The target is the toxin-antitoxin biofilm protein TabA, from Bacillota.

Target sequence: MIRDKIENIGQYEGSHPLFRIAFAYLKNYQGAEVGKYHLDNGVFAMVQRYTAKQESECTWEAHKKYIDIQYIVSGQETICTAYENNLTITVPYNPEKDISFYEGEGTRQELNGGEFLILFPWDTHKPGIGEGNVEKIVVKIPY

Starting minibinder: MNEELKEKLKKIAEDFASSGMSYQEYYDKLESQINEFGDPTEEELEELEEMLEVYAYPGSVAFQFLDSYRRRRQ

In silico complex, binder last:
Amino acid sequence: MIRDKIENIGQYEGSHPLFRIAFAYLKNYQGAEVGKYHLDNGVFAMVQRYTAKQESECTWEAHKKYIDIQYIVSGQETICTAYENNLTITVPYNPEKDISFYEGEGTRQELNGGEFLILFPWDTHKPGIGEGNVEKIVVKIPY
Amino acid sequence: MNEELKEKLKKIAEDFASSGMSYQEYYDKLESQINEFGDPTEEELEELEEMLEVYAYPGSVAFQFLDSYRRRRQ
């Protein structure tokens, strides 16, 4: 898992060949409607606006086919993170939907606008926690 | 492909995203609306899942709901 401010995101470009595509999208983002946007080489972005929920309603999840970049455009969101083997699987991996679900405890990542997480397949996360309105971009990069 | 159903489910997802609606209330509203229109095909459920993923955060909620819905229908 990588956590940083958007102005530092370029430091991580060498970590994956497709990060250039994702980082260019995030750095040039100037607003869009809620929706899914296809980029080059199988990379896509989802622009989301929502009211964050209570932690007890949020669920641990992981993805195996994509790396997630979760970028907070505005607002505040807590995303809990943990290594997969520190959690108990509750719903086995579904390869068609690229998702599995877990339960357990992890580290709270309290993100403000301008901050991001890069979540690799082993970075299990529980997103969406908070009390206010959030605009978030999730960029999915083939792994 | 019932456009009336899609519009109603989209509205429920938007309300869930923009309010304090609980996950359980969201799931109940989705199921109630689907049952009013009859038994959707698997293709229709896939279209609904993609639509719900876009409009309701977190997108995994759409998968969880539809996985549960499919299991109860089997």
């Amino acid at each position: 898992m990588i956590r940083d401010k958007i102005e530092n995101i370029g430091q991580y470009e060498g970590s994956h060949p497709l990060f250039r595509i994702a980082f260019a999208y995030l750095k040039n983002y100037q607003g869009a409607e809620v929706g899914k946007y296809h980029l080059d080489n199988g990379v896509f972005a989802m622009v989301q606006r929502y009211t964050a929920k209570q932690e007890s309603e949020c669920t641990w999840e992981a993805h195996k086919k994509y790396i997630d970049i979760q970028y907070i455009v505005s607002g505040q969101e807590t995303i809990c993170t943990a290594y997969e083997n520190n959690l108990t699987i509750t719903v086995p991996y579904n390869p068609e939907k690229d998702i599995s679900f877990y339960e357990g405890e992890g580290t709270r990542q309290e993100l403000n606008g301008g901050e991001f997480l890069i979540l690799f397949p082993w970075d299990t996360h529980k997103p969406g926690i908070g009390e206010g309105n959030v605009e978030k971009i999730v960029v999915k990069i083939p792994y | 492909m019932n456009e009336e159903l899609k519009e109603k489910l989209k509205k429920i997802a938007e309300d869930f995203a923009s309010s304090g609606m609980s996950y359980q209330e969201y799931y109940d509203k989705l199921e109630s609306q689907i049952n009013e229109f009859g038994d959707p095909t698997e293709e229709e459920l896939e279209e609904l899942e993609e639509m719900l993923e876009v409009y309701a955060y977190p997108g995994s909620v759409a998968f969880q709901f539809l996985d549960s819905y499919r299991r109860r229908r089997q």

Every structure and outcome below reflects how a computer model sees the interface, and none comes from an experiment.

## Candidate 1: positions 26 and 64

In the binder, tyrosine 26 changes to phenylalanine and glutamine 64 to asparagine. Predicted binding is essentially unchanged. Position 26, in helix 2, has no lasting target contact either way. In helix 4, Gln64 rests against the target's Phe101, which the shorter asparagine only grazes. The starting design remains the current lead.

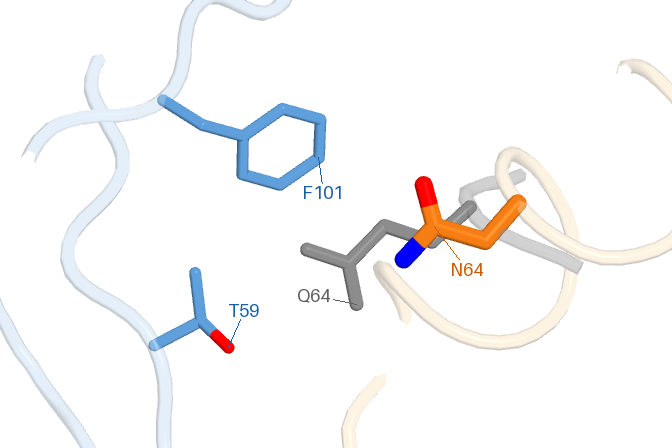
Glutamine 64 to asparagine near target Thr59 and Phe101, with the old side chain gray, the new one orange and target residues blue. Throughout, dashed lines are the polar contacts of just the one model drawn; the description keeps to bonds found in a majority of the models.

## Candidate 2: position 35

Asparagine 35, in helix 2, changes to aspartate, giving a better predicted binder. Neither residue holds a target contact. Elsewhere, binder Tyr57 gains a hydrogen bond to the backbone of target Gly128 but leaves Pro127, and binder Ser19 loses its backbone bond to target Lys53. These shifts do not clearly explain the gain. This candidate becomes the current lead.

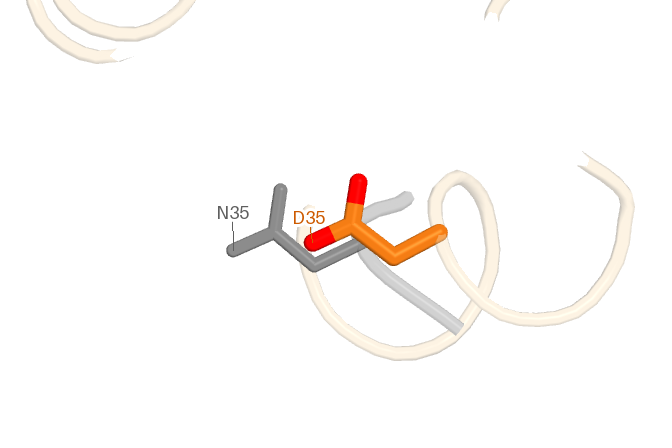
Asparagine 35 to aspartate, with no target residue close enough to draw.

## Candidate 3: positions 23 and 59

Changing tyrosine 23 to lysine and glycine 59 to proline is expected to enhance affinity greatly. In helix 2, Tyr23 lies against target Glu57 and hydrogen-bonds to its backbone. Lysine only brushes Glu57 and Thr59, though its positive charge may suit the glutamate. Pro59 comes just within reach of target Met46 and Gln48, and may stiffen the start of helix 4. Binder Met21 gains a backbone bond to target Lys53, while Tyr57 loses its bond to target Gly128. Neither change can be credited alone, and both are carried forward.

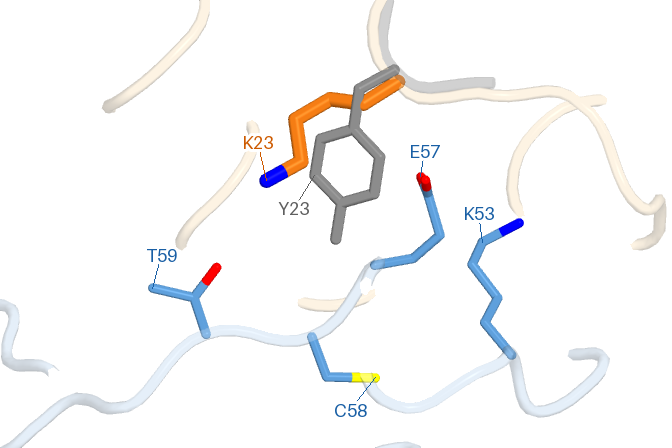
Tyrosine 23 to lysine, with target Lys53, Glu57, Cys58 and Thr59.

## Candidate 4: positions 17 and 18

In helix 1, alanine 17 changes to glutamate and serine 18 to alanine. The predicted effect is strongly negative. Glu17 keeps the backbone pairing with target Thr51, adding contact with Tyr50 and a salt bridge to Lys53. However, position 18 loses its backbone bond to Thr51, and binder Met21 its bond to Lys53. The new salt bridge may be a poor trade for that backbone fit.

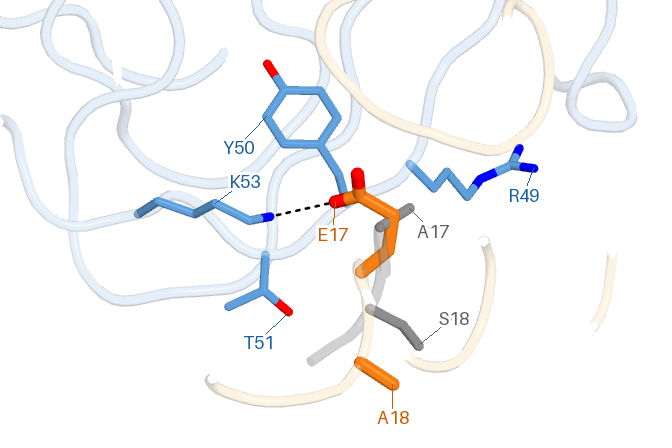
Alanine 17 to glutamate and serine 18 to alanine, with target Arg49, Tyr50, Thr51 and Lys53.

## Candidate 5: positions 16 and 21

With phenylalanine 16 changed to asparagine and methionine 21 to glycine, the design is a poorer predicted binder. In helix 1, Asn16 keeps the backbone bond to target Lys53 but lacks the ring that lay against the lysine. In the following loop, Gly21 loses its bond to Lys53, perhaps because glycine loosens the chain.

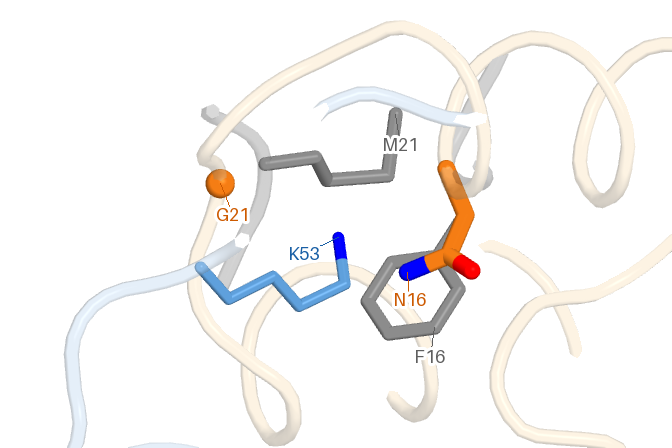
Phenylalanine 16 to asparagine and methionine 21 to glycine, with target Lys53.

## Candidate 6: position 1

Methionine 1 changes to glycine, and the predicted effect is neutral. This terminal residue makes no stable target contact in either form. Binder Lys23 gains a hydrogen bond to target Thr59 and binder Phe63 reaches target Asn94, without evident benefit. The current lead stands.

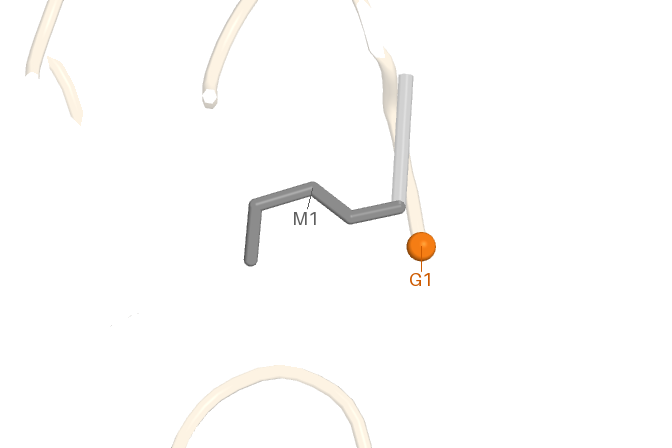
Methionine 1 to glycine, with no target residue nearby.

## Candidate 7: positions 54 and 57

Changing valine 54 to serine and tyrosine 57 to valine is expected to reduce affinity sharply. In the current lead, Val54 in helix 3 sits against target Gly35. Tyr57, in the next loop, nestles among target Gln48, Tyr50, Gly128 and Lys136, hydrogen-bonding to the last. Valine has neither its reach nor its hydroxyl, and serine is less hydrophobic than valine. The altered binder cannot be placed reliably, so its contacts are unknown.

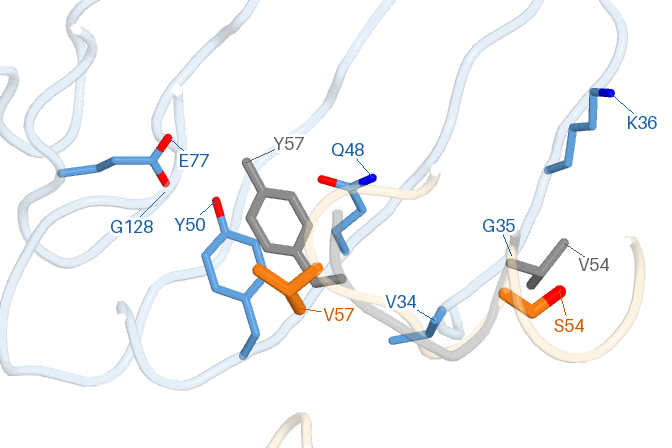
Tyrosine 57 to valine and valine 54 to serine, with target residues including Gly35, Gln48, Tyr50 and Gly128.

## Candidate 8: positions 16 and 53

Phenylalanine 16 changes to tryptophan and glutamate 53 to glycine, with a negative predicted effect. Trp16 preserves the contacts with target Lys53, although a backbone bond to that lysine moves from binder Met21 to Ala17. Binder position 53 only skims target Met46 either way. The larger ring may displace the loop, or glycine may weaken helix 3.

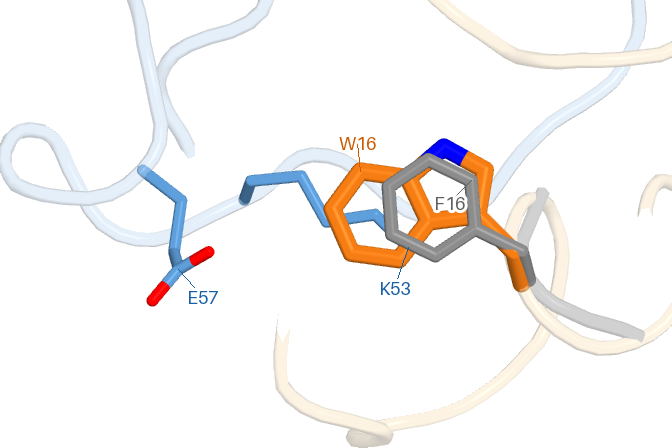
Phenylalanine 16 to tryptophan, with target Lys53 and Glu57.

## Candidate 9: positions 16 and 23

Phenylalanine 16 changes to aspartate and lysine 23 back to tyrosine. The result is a much poorer predicted binder. Asp16 forms a salt bridge with target Lys53, giving up both the ring contact and the backbone bond. Tyr23 settles against target Lys53 and Glu57, with a backbone bond to the latter. Ion pairs in water often contribute little, so the bridge may not repay what is lost.

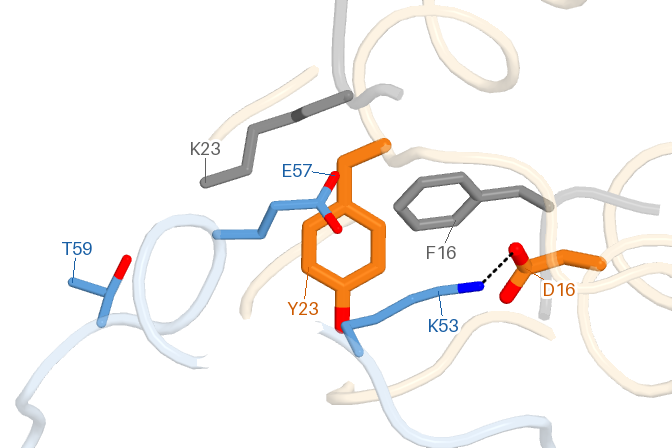
Lysine 23 to tyrosine and phenylalanine 16 to aspartate, with target Lys53, Glu57 and Thr59.

## Candidate 10: positions 18 and 64

Changing serine 18 to alanine and glutamine 64 to glutamate has a strongly negative predicted effect. This time Ala18 keeps its backbone bond to target Thr51, but binder Met21 again loses target Lys53. Glu64 leaves target Phe101, plausibly because a carboxylate prefers water to an aromatic face.

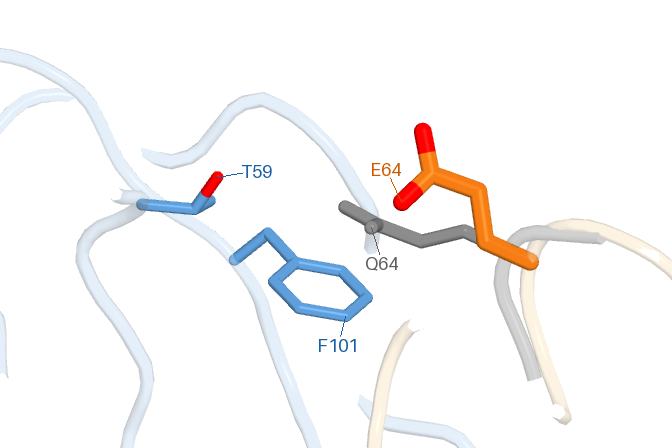
Glutamine 64 to glutamate, with target Thr59 and Phe101.

## Candidate 11: positions 22 and 57

Two loop changes, serine 22 to histidine and tyrosine 57 to tryptophan, are expected to reduce affinity. Position 22 stays at the fringe of target Glu57. Trp57 spreads onto target Lys53 and Pro127 and hydrogen-bonds to Gln48, but loses Lys136. Binder Met21 also loses its backbone bond. The site may value tyrosine's hydroxyl above a broader ring.

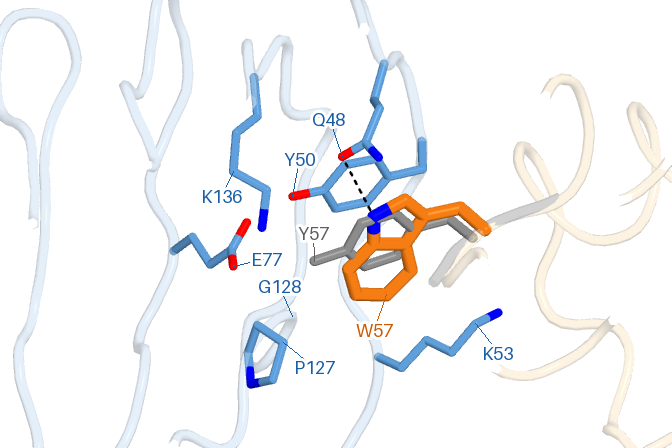
Tyrosine 57 to tryptophan, with target residues including Gln48, Tyr50, Pro127 and Lys136.

## Candidate 12: positions 17 and 49

Alanine 17 changes to proline and glutamate 49 to arginine, yielding a far poorer predicted binder. Pro17 still pairs with the backbone of target Thr51 and now touches Tyr50. Around it, however, binder Ser18 and Met21 lose their backbone bonds and the Phe16 ring leaves target Lys53, suggesting local distortion. In helix 3, the charge reversal removes Glu49's salt bridge to target Lys97.

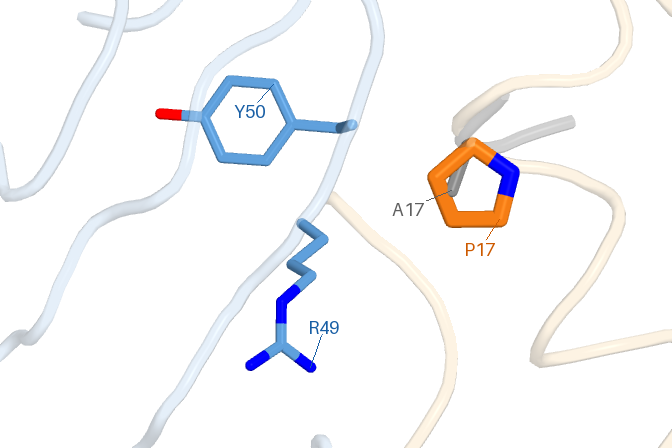
Alanine 17 to proline, with target Arg49 and Tyr50.

## Candidate 13: positions 60 and 63

In helix 4, serine 60 changes to leucine and phenylalanine 63 to tyrosine. Affinity is expected to fall steeply. Leu60 touches target Thr59 and Phe101 but cannot make serine's hydrogen bond to Glu61. Tyr63 keeps the contacts with target Lys97, Ile99 and Phe101. Binder Gln64 and Met21 lose their contacts, while others appear elsewhere. Leaving Glu61 without its partner is one plausible cost.

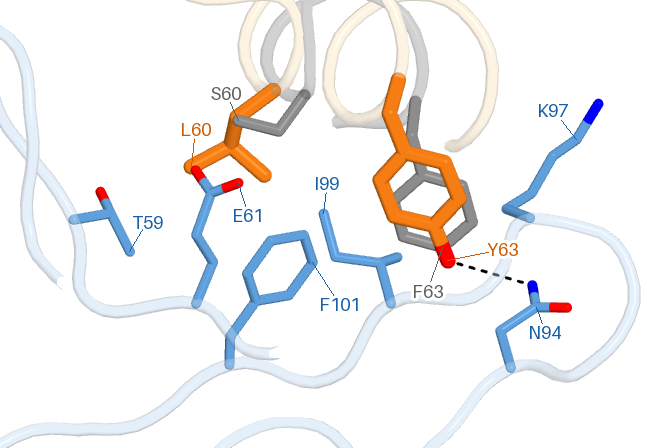
Phenylalanine 63 to tyrosine and serine 60 to leucine, with target residues including Glu61, Lys97, Ile99 and Phe101.

## Candidate 14: positions 59 and 63

When proline 59 changes to tyrosine and phenylalanine 63 to leucine, the predicted effect is strongly negative. Tyr59 loses proline's light touch on target Met46 and Gln48. Leu63 meets the same target residues as phenylalanine, but the binder shifts position and its Met21 bond disappears. Lost rigidity or a looser fit could be responsible.

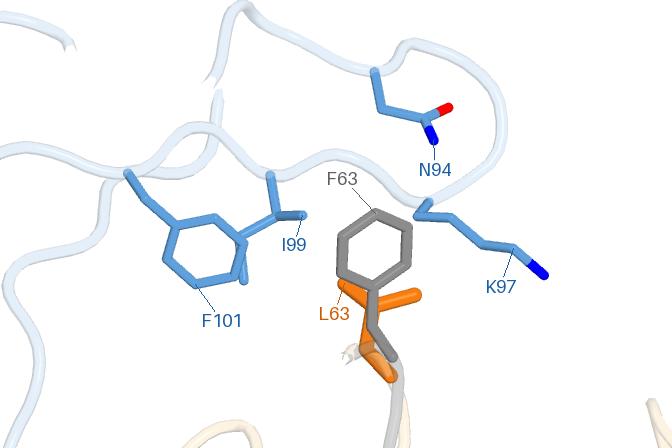
Phenylalanine 63 to leucine, with target Asn94, Lys97, Ile99 and Phe101.

## Candidate 15: positions 16 and 20

Phenylalanine 16 changes to glutamate and glycine 20 to glutamine, making a poorer predicted binder. Glu16 keeps the backbone bond to target Lys53 and replaces the ring contact with a salt bridge. Gly20 merely skirts Lys53, whereas Gln20 lies against target Thr51 and bonds to the Ala52 backbone. These gains may not offset losing the ring, or a glycine that helps the loop turn.

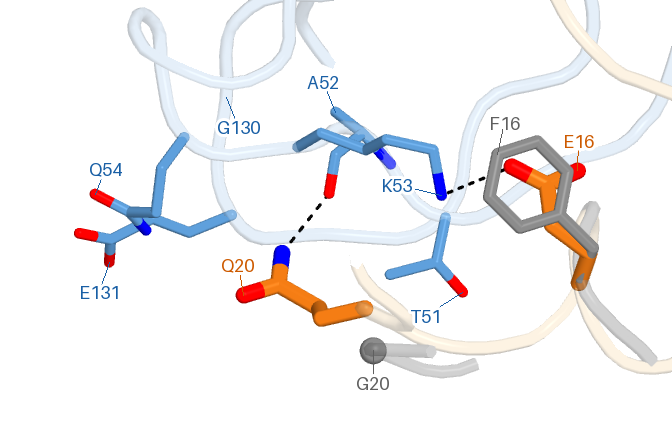
Glycine 20 to glutamine and phenylalanine 16 to glutamate, with target residues including Thr51, Ala52 and Lys53.

## Candidate 16: position 59

Proline 59 to aspartate, on its own, is expected to reduce affinity greatly. Aspartate gives up the rigid ring near target Met46 and brings a negative charge close to target Glu61, where repulsion is likely. Binder Met21 loses its bond, and new contacts from binder Lys23, Tyr57 and Phe63 do not compensate.

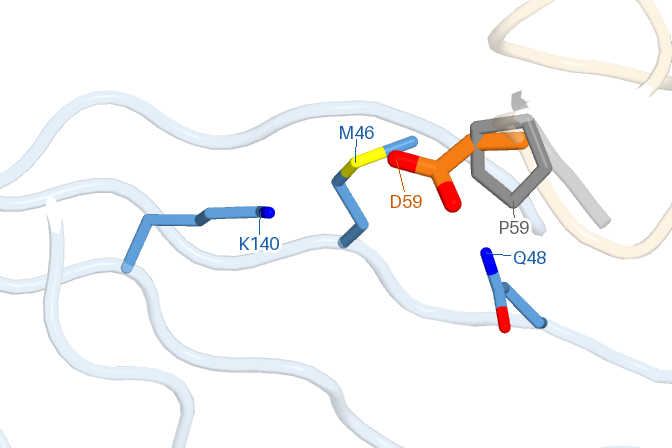
Proline 59 to aspartate, with target Met46, Gln48 and Lys140.

## Candidate 17: position 19

Serine 19 to threonine leaves predicted affinity about the same. This loop serine only brushes target Thr51 and Lys53, and threonine makes a backbone bond to Lys53. An added modelled bond evidently need not help. The current lead is retained.

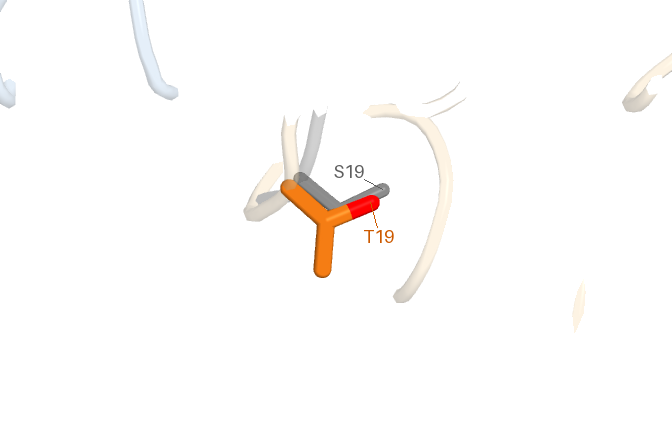
Serine 19 to threonine, with no target residue close enough to draw.

## Candidate 18: positions 64 and 68

In helix 4, glutamine 64 changes to leucine and serine 68 to tyrosine. The predicted effect is positive. Leu64 keeps the contact with target Phe101, now with a wholly nonpolar side chain that should suit the ring. Position 68 has no lasting contact either way, while binder Phe63 extends to target Val91 and Asn94. Better hydrophobic packing is plausible, though neither change is isolated. Both enter the current lead.

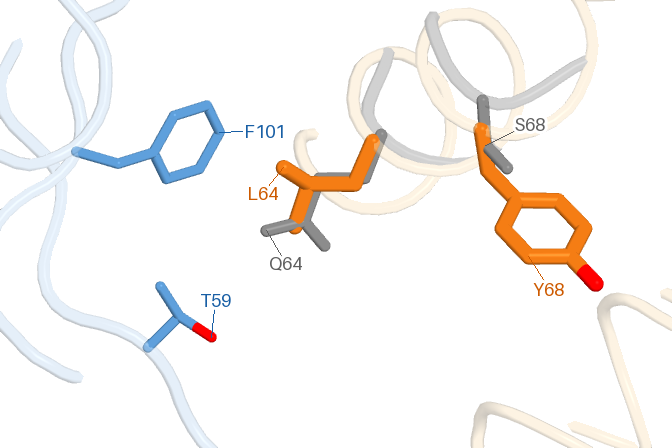
Glutamine 64 to leucine and serine 68 to tyrosine, with target Thr59 and Phe101.

## Candidate 19: positions 59 and 64

Proline 59 changes to threonine and leucine 64 to methionine, producing a much poorer predicted binder. Position 59 still meets target Met46, and Met64 touches target Thr59 as well as Phe101. Binder Tyr57 gains a hydrogen bond to target Glu77, while Phe63 loses target Val91. The contacts explain little, though both new residues are more flexible.

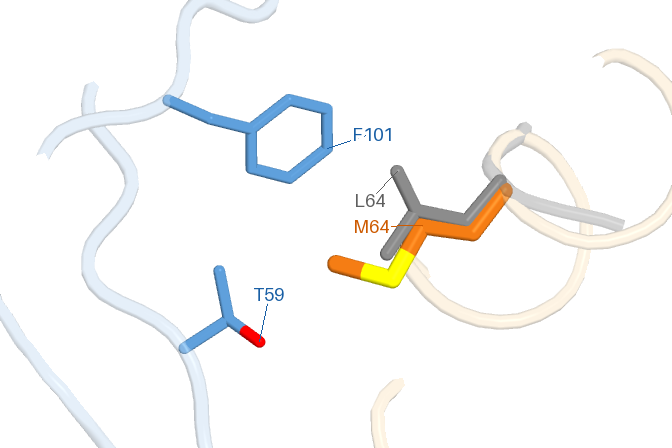
Leucine 64 to methionine, with target Thr59 and Phe101.

## What the predictions favor

The best design is candidate 18, a far better predicted binder than the start. It carries Lys23, Asp35, Pro59, Leu64 and Tyr68.

Final sequence: MNEELKEKLKKIAEDFASSGMSKQEYYDKLESQIDEFGDPTEEELEELEEMLEVYAYPPSVAFLFLDYYRRRRQ

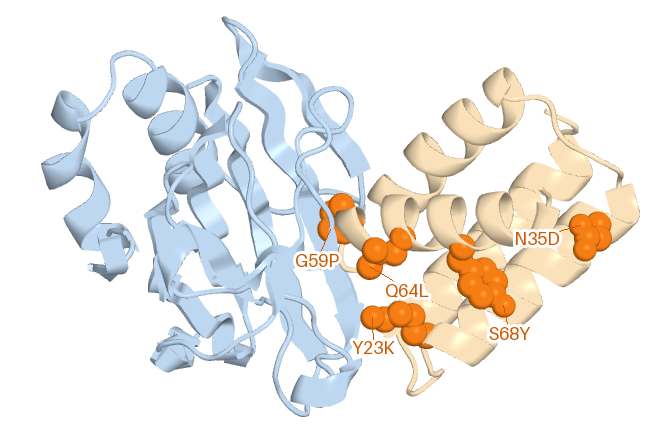
The final complex, with the target pale blue, the binder pale orange and the changed side chains as orange spheres.

Along target Thr51 and Lys53, the predictions favor backbone hydrogen bonds from binder residues 16 to 21, with Phe16 against the lysine and small residues at 17 to 20. Acidic side chains that pair with Lys53 appear only in poorer predicted binders. Nearby, Lys23 is favored beside target Glu57.

At the center, the preferred residues are Val54 against target Gly35, Tyr57 reaching target Lys136, and proline at 59 beside target Met46. Around target Ile99 and Phe101, they are the nonpolar Phe63 and Leu64, with the small, polar Ser60 bonding to target Glu61. Binder Glu46 and Glu49 complement target Lys97.

The clearest thing to avoid is aspartate at 59. The predictions also argue against resizing Tyr57, adding bulk at 60, reversing the charge at 49 and placing an acid at 64, although these warnings come from paired changes and are less certain.